Researcher: The target is a biotin-requiring enzyme from Arthrobacter, or possibly one domain of it: MEILFPMMSGDPAEPGVLLEWRAPDGSAVAAYQVIAEVTVNKFDAEINTPVAGTLAWVVAEGDEVAQGAVIATIE

The starting binder is a 122-residue nanobody: EVQLLESGGGEVQPGGSLRLSCAASGFPVSIAIMSWYRQAPGKQREWVSVINSRGSTNYAESVKGRFTISRDNAKNTLYLQMSSLRAEDTAVYYCTSDGGGAGGGGGDDTYWGQGTLVTVKP

Co-folded model of the target and the binder:
Amino acid sequence: MEILFPMMSGDPAEPGVLLEWRAPDGSAVAAYQVIAEVTVNKFDAEINTPVAGTLAWVVAEGDEVAQGAVIATIE
Amino acid sequence: EVQLLESGGGEVQPGGSLRLSCAASGFPVSIAIMSWYRQAPGKQREWVSVINSRGSTNYAESVKGRFTISRDNAKNTLYLQMSSLRAEDTAVYYCTSDGGGAGGGGGDDTYWGQGTLVTVKP
């Protein structure tokens, strides 16, 4: 399952940033666990996983990420 | 199973107010990113507002100062308080959510309600 950068501003061309990972790469995560914090234009959000599984990071902390782009997978 | 059910739409005079509700099931709204979108006949779908898990909010410029997004975590319900309504606010309003996490693949894992119609009479 891919985890996407959420739509947060109504302009999909507006870039986001992955601020912080809240769970380690390769770690087991629970359903609804907070895994990351992201921002678009000073509007921050926490990202939860919808399912339990093994987290794999796709992007690094501080990366500029398009809204709707894949940021992680849960396997 | 994730479900979103909007209600509260109707007919209103210009300058009037309505409160839309979105009852969520299958996930707690407290950990989700929740949004309102709207679509007027013959127009593209337009983002209206968003609330994050911390309760921070953002709005489209066209509704800023007139609409307030909020939620009640105990009732698992999202709200849109609309005031100073105008003819251009006429649309079907949709509640949307990441379902307490995100979906995979291209944004098509975002959950949508069926919509509630708001008509602002001329």

Where do they meet?

Modeller: The complexes are computed models, so structures and binding outcomes alike are predictions rather than measurements. Numbering runs sequentially along each chain, without an antibody scheme.

In the binder's CDR1 loop, Pro28 and Ile31 lie against target Tyr32, and Ile33 against target Pro6. Framework Trp47 covers target Ser9 and Gly10. In CDR2, Val50, Asn52, Ser56 and Asn58 gather around target Phe43, while Arg54 forms salt bridges with target Glu37 and Glu46.

Researcher: The first candidate carries the binder mutations p.Ile31Asp and p.Ser53Arg. Ile31 contacts target Tyr32 and Asn48, and Ser53 grazes Glu46. Is it an upgrade or a downgrade?

Modeller: A large predicted downgrade, with no reliable pose. Putting a charge against an aromatic ring or crowding in an arginine could each be responsible.

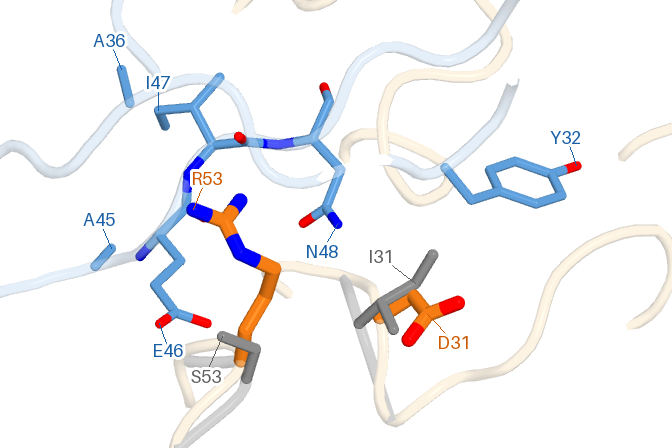
Close-up of p.Ile31Asp and p.Ser53Arg laid onto the earlier pose, with old side chains gray, new ones orange, and target residues including Tyr32, Glu46 and Asn48 blue. Throughout, dashed lines are the polar contacts of just the one model drawn; the discussion ignores those that don't recur across predictions.

Researcher: Binder Phe27 has no steady contact, and Val50 rests on target Phe43. Rate p.Phe27Ile with p.Val50Tyr: helps, hurts or neutral?

Modeller: It hurts predicted binding, and the binder's placement is uncertain. Tyrosine may be too large beside target Phe43, or CDR1 may need Phe27 for support.

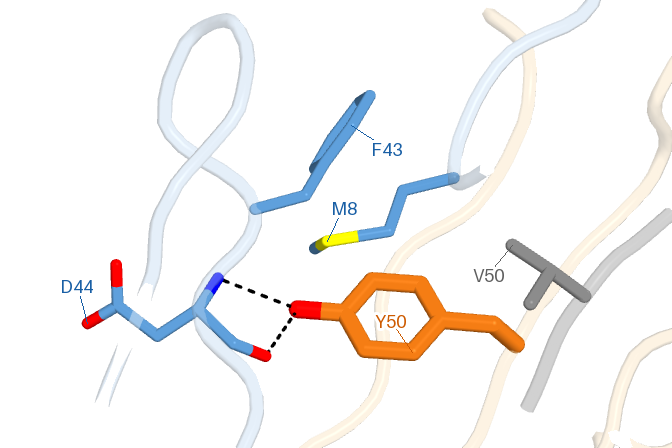
Mutation p.Val50Tyr with target Met8, Phe43 and Asp44.

Researcher: Could p.Ser53Thr, at the serine grazing target Glu46, cost the binder some grip?

Modeller: No, the predicted grip stays about the same. Threonine only brushes target Glu46 and Asn48, probably too lightly to matter, though binder Asp98 gains contact with target Pro6. The start remains the running best.

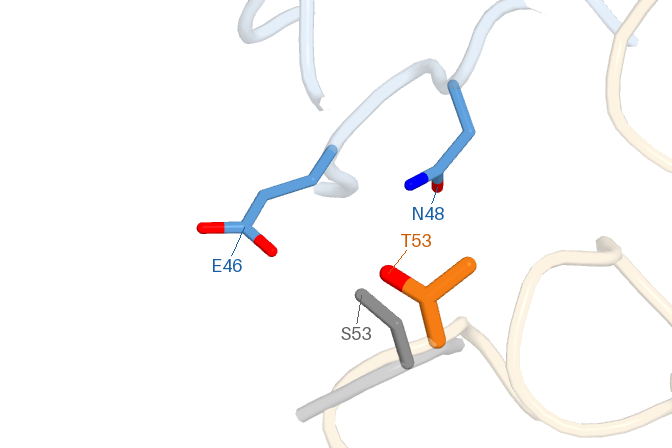
Mutation p.Ser53Thr with target Glu46 and Asn48.

Researcher: Binder Ile31 touches target Tyr32 and Asn48, while Ala102 skims target Met1 and Pro50. Would p.Ile31Ser with p.Ala102Phe bind weaker or stronger?

Modeller: Stronger, by prediction, so both carry forward. Ser31 makes a backbone hydrogen bond to target Asn48, while Phe102 only skims Pro50. Binder Trp47 gains target Met7 and Met8, and binder Asn58 hydrogen-bonds to the Met8 backbone. Closer seating may explain the gain, but neither mutation can be credited alone.

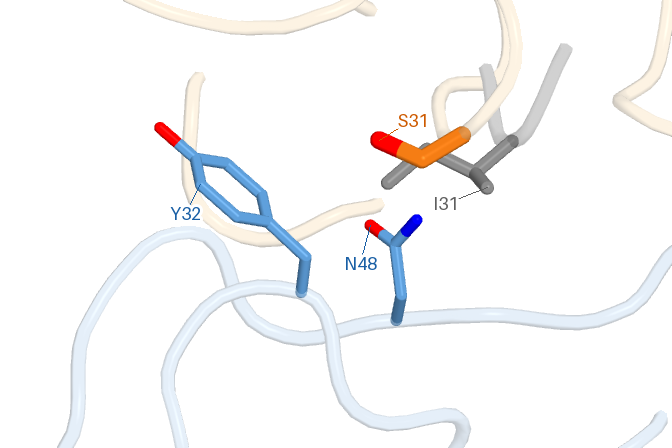
Mutation p.Ile31Ser with target Tyr32 and Asn48.

Researcher: Binder Ala32 scarcely reaches target Asn48. Is p.Ala32Phe an upgrade or a downgrade?

Modeller: A predicted upgrade, and the new running best. The ring lies against target Tyr32, Asn48, Thr49 and Pro50, and binder Gly99 gains a backbone hydrogen bond with target Leu4. Phenylalanine apparently covers a patch that alanine leaves open.

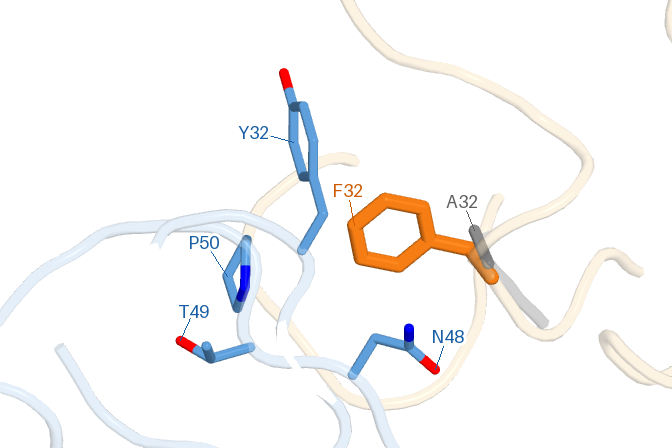
Mutation p.Ala32Phe with target Tyr32, Asn48, Thr49 and Pro50.

Researcher: Binder Phe32 covers that patch, and Ser35 grazes target Met7. How do you rate p.Phe32Trp with p.Ser35Thr?

Modeller: It hurts modelled binding. Trp32 keeps only target Tyr32 and Asn48, and Thr35 has no steady partner. The Gly99 bond goes, as does binder Arg54's packing against target Glu46. The larger ring may fit poorly, though threonine could contribute.

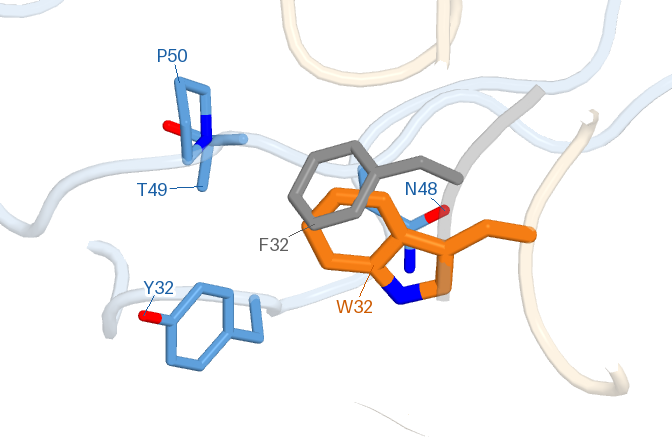
Mutation p.Phe32Trp with target Tyr32, Asn48, Thr49 and Pro50.

Researcher: Binder Ser31 bonds to target Asn48, and Asp98 rests on target Pro6. Could p.Ser31Asn with p.Asp98Val cost some grip?

Modeller: Yes, the predicted grip loosens. Both new residues keep those contacts, so the local picture explains little, although Gly99 loses its bond to target Leu4.

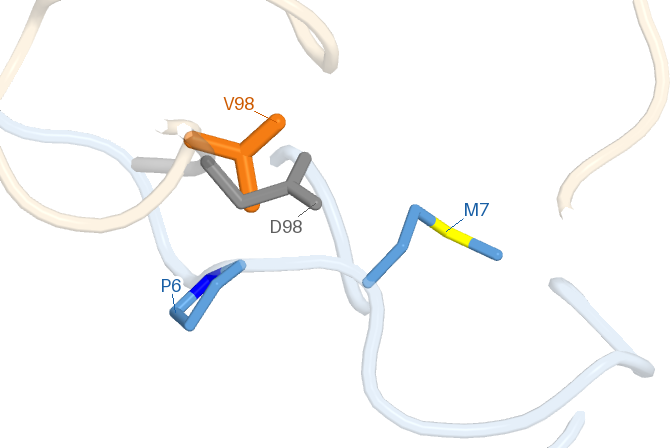
Mutation p.Asp98Val with target Pro6 and Met7.

Researcher: Would p.Asp98Phe, replacing the same aspartate on target Pro6, bind weaker than the running best, or stronger?

Modeller: Probably neither; the predictions are roughly equal, and it is not kept. The pose shifts, bringing Phe98 onto target Tyr32, Asn48 and Pro50. Gains seem to be offset by losses, including binder Pro28's contact with target Tyr32 and Ser31's hydrogen bond.

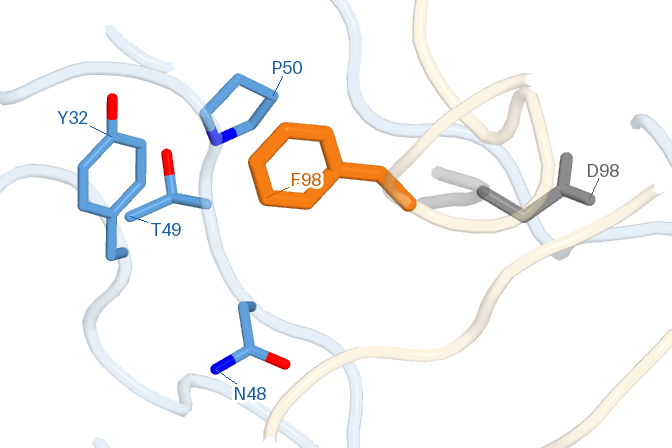
Mutation p.Asp98Phe, with the old binder laid onto the new pose, beside target Tyr32, Asn48 and Pro50.

Researcher: Binder Pro28 meets target Tyr32, and Ile33 meets target Pro6 and Ala45. Is p.Pro28Tyr with p.Ile33Lys an upgrade or a downgrade?

Modeller: A steep predicted downgrade, without a trustworthy pose. Burying lysine's charge among nonpolar groups is a plausible cause, but losing proline could also reshape the loop.

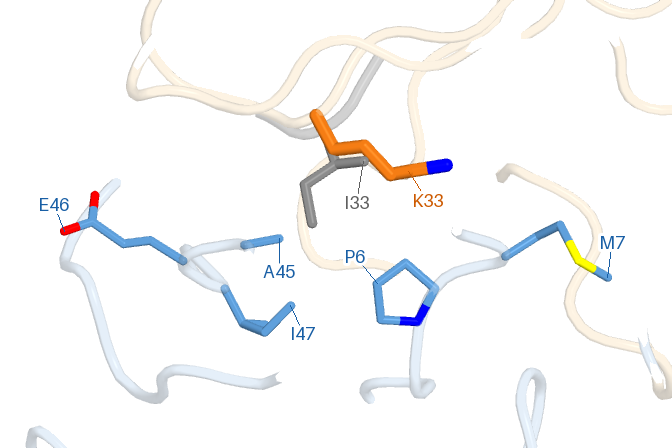
Mutation p.Ile33Lys with target Pro6, Met7 and Ala45.

Researcher: Binder Phe32 spans target Tyr32 and Asn48 through Pro50, while Gly101 brushes target Met1 and Pro50. Does p.Phe32Asn with p.Gly101Trp help, hurt or do neither?

Modeller: It hurts, by prediction. Asn32 hardly reaches target Asn48, and Trp101 takes over Tyr32, Thr49 and Pro50 on the target. Binder Ile33, Gly99 and Phe102 lose contacts. A ring supplied from CDR3 seems an inadequate substitute here.

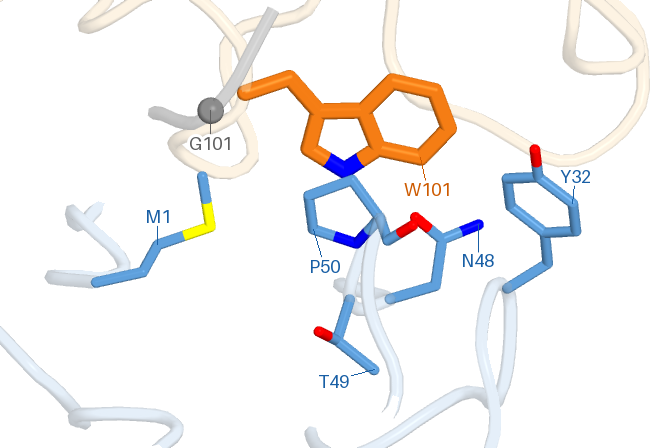
Mutation p.Gly101Trp with target Tyr32, Thr49 and Pro50.

Researcher: Binder Ser31 has its backbone bond to target Asn48, and Ser35 grazes target Met7. Could p.Ser31Ile with p.Ser35Phe cost some grip?

Modeller: No, the modelled grip tightens, making this the running best. Ile31 returns to target Tyr32, and Phe35 settles against target Met7. Aromatic rings pair well with methionine, and the added nonpolar packing from both mutations may outweigh contacts lost by binder Asp98, Gly99 and Phe102.

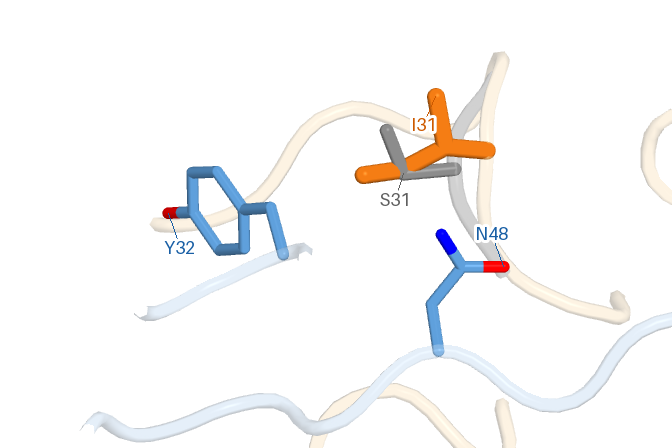
Mutation p.Ser31Ile with target Tyr32 and Asn48.

Researcher: Binder Phe35 now touches target Met7. Arg54 pairs with target Glu37 and Glu46, near the like-charged target Arg22. Would p.Phe35Trp with p.Arg54Asn bind weaker or stronger?

Modeller: About equally, by prediction, so neither is kept. Trp35 contacts target Pro6 and Met7 and hydrogen-bonds to the Met7 backbone, while Asn54 merely skims Asp44. The new contacts and relief from repulsion may balance the lost salt bridges.

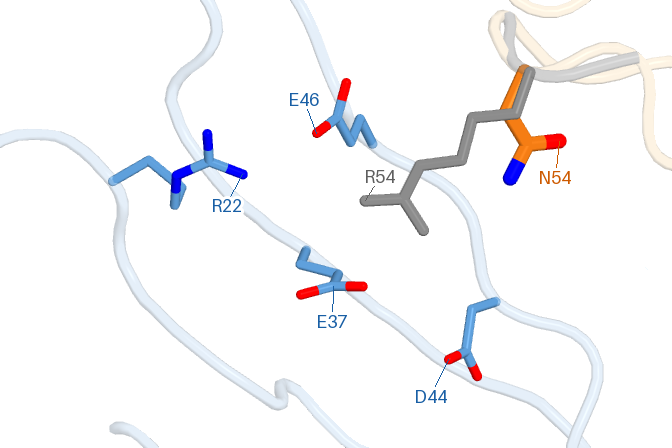
Mutation p.Arg54Asn with target Arg22, Glu37, Asp44 and Glu46.

Researcher: Binder Phe32 still covers its patch, and Gly101 grazes target Pro50. Is p.Phe32Leu with p.Gly101Pro an upgrade or a downgrade?

Modeller: A large computed downgrade. Leucine keeps target Tyr32 and Asn48 but misses Thr49 and Pro50, and binder Val50 loses target Met8. Pro101 still only grazes the target and may compound the loss by restricting CDR3.

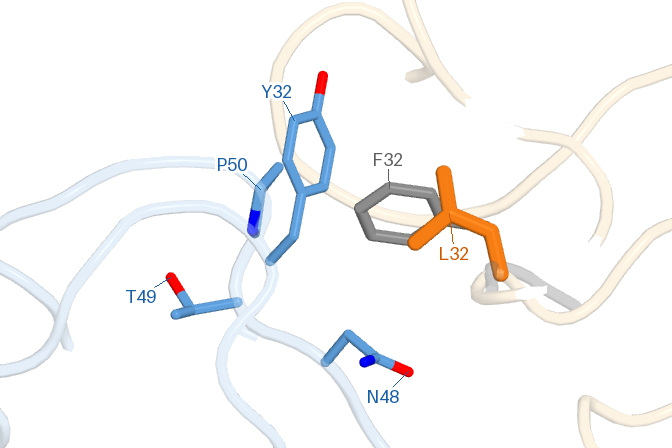
Mutation p.Phe32Leu with target Tyr32, Asn48, Thr49 and Pro50.

Researcher: Binder Gly100 lightly touches target Pro50. How do you rate p.Gly100Phe?

Modeller: Neutral in the predictions, and not carried forward. The ring rests on target Pro50, and binder Gly104 gains a backbone bond with target Met7. Ordering a glycine-rich loop may cost as much as these contacts return.

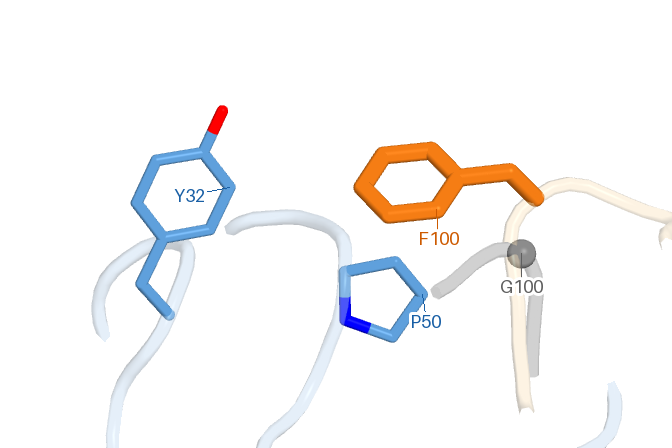
Mutation p.Gly100Phe with target Tyr32 and Pro50.

Researcher: Could p.Phe32Ala, at the residue touching target Tyr32 and Asn48 through Pro50, cost some grip?

Modeller: Yes, the expected grip loosens. Alanine just brushes target Asn48, and new contacts from binder Phe27 and Ile31 apparently cannot compensate. This single mutation isolates the ring's contribution.

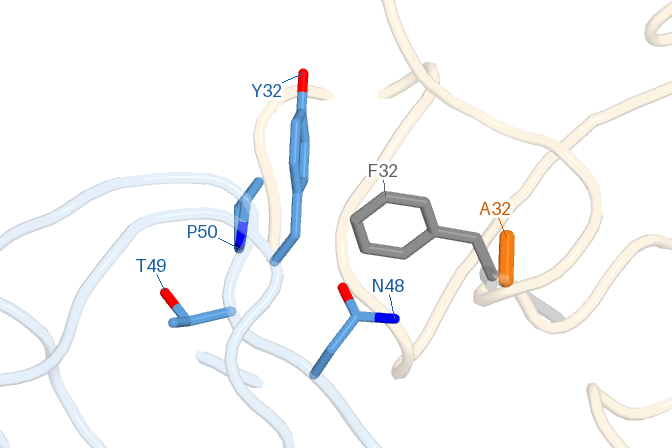
Mutation p.Phe32Ala with target Tyr32, Asn48, Thr49 and Pro50.

Researcher: Would p.Phe32Val, on that same patch, bind weaker or stronger?

Modeller: Weaker, the predictions suggest. Valine retains only target Tyr32, and the pose shifts, separating binder Pro28 and Ile31 from that tyrosine and Ile33 from target Pro6. Being nonpolar seems insufficient without the ring's reach.

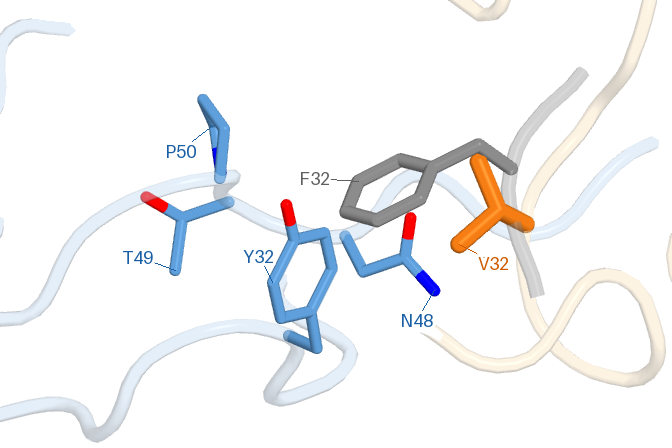
Mutation p.Phe32Val with target Tyr32, Asn48, Thr49 and Pro50.

Researcher: Binder Val50 sits against target Met8 and Phe43, while Phe102 now has no steady contact. Is p.Val50Glu with p.Phe102Val an upgrade or a downgrade?

Modeller: A severe predicted downgrade. Glu50 keeps the same neighbours and Val102 stays unengaged, but binder Trp47 loses its hydrogen bond to target Met7 and its packing against Met8. A carboxylate buried in nonpolar surroundings is the likelier cause, though it is not isolated.

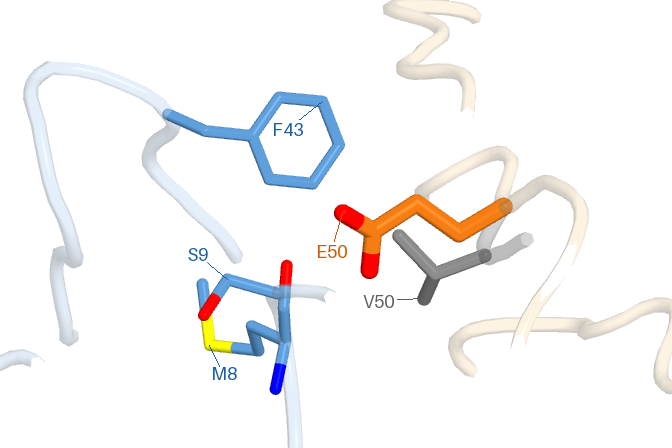
Mutation p.Val50Glu with target Met8, Ser9 and Phe43.

Researcher: Binder Ile31 leans on target Tyr32, and Gly103 skims target Leu4. Rate p.Ile31Ser with p.Gly103Val.

Modeller: It hurts predicted binding. Ser31 only brushes target Tyr32 and Asn48, and Val103 finds no steady partner. Serine at 31 also appears in an earlier improved candidate, so either its effect depends on context or valine disturbs CDR3.

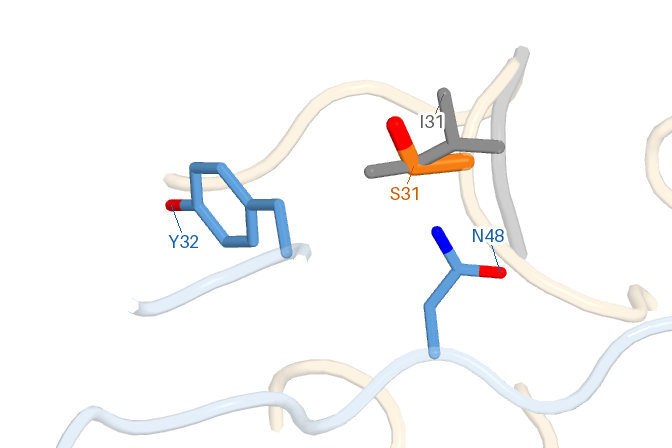
Mutation p.Ile31Ser with target Tyr32 and Asn48.

Researcher: Which candidate is best overall?

Modeller: The one differing from the start by p.Ala32Phe, p.Ser35Phe and p.Ala102Phe. It has a confidently modelled interface and is predicted to bind far better than the start: EVQLLESGGGEVQPGGSLRLSCAASGFPVSIFIMFWYRQAPGKQREWVSVINSRGSTNYAESVKGRFTISRDNAKNTLYLQMSSLRAEDTAVYYCTSDGGGFGGGGGDDTYWGQGTLVTVKP

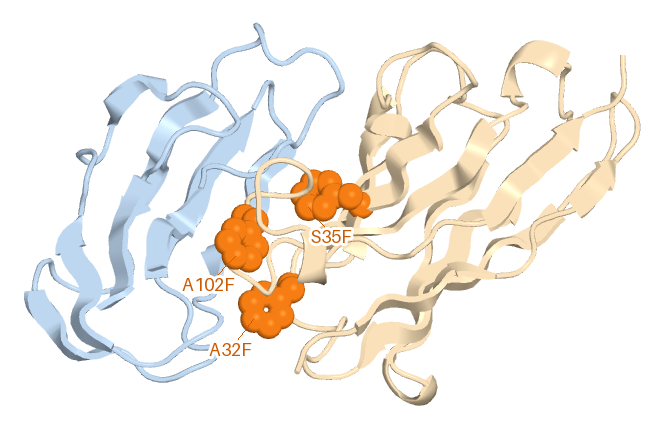
The whole final complex, with the target pale blue, the binder pale orange and side chains that differ from the start as orange spheres.

Researcher: What does this target want from a binder?

Modeller: The predictions most clearly favor phenylalanine at binder position 32, spanning target Tyr32, Asn48, Thr49 and Pro50. With less certainty, since the mutations come in pairs, they favor an aromatic at 35 against target Met7, isoleucine at 31 and proline at 28 against target Tyr32, and compact nonpolar side chains at 33 against target Pro6 and at 50 against Met8 and Phe43.

Binder Trp47, Asn52 and Asn58 add hydrogen bonds to the target backbone, though no candidate varies them. Arg54 supplies salt bridges that may be tradeable, and Phe102 has no demonstrated role of its own.

The predictions argue against shrinking position 32 and, more tentatively, against tryptophan there, charges at 31, 33 or 50, and a bulky ring at 50. Extra rings at 98 or 100 make new contacts without improving predicted binding.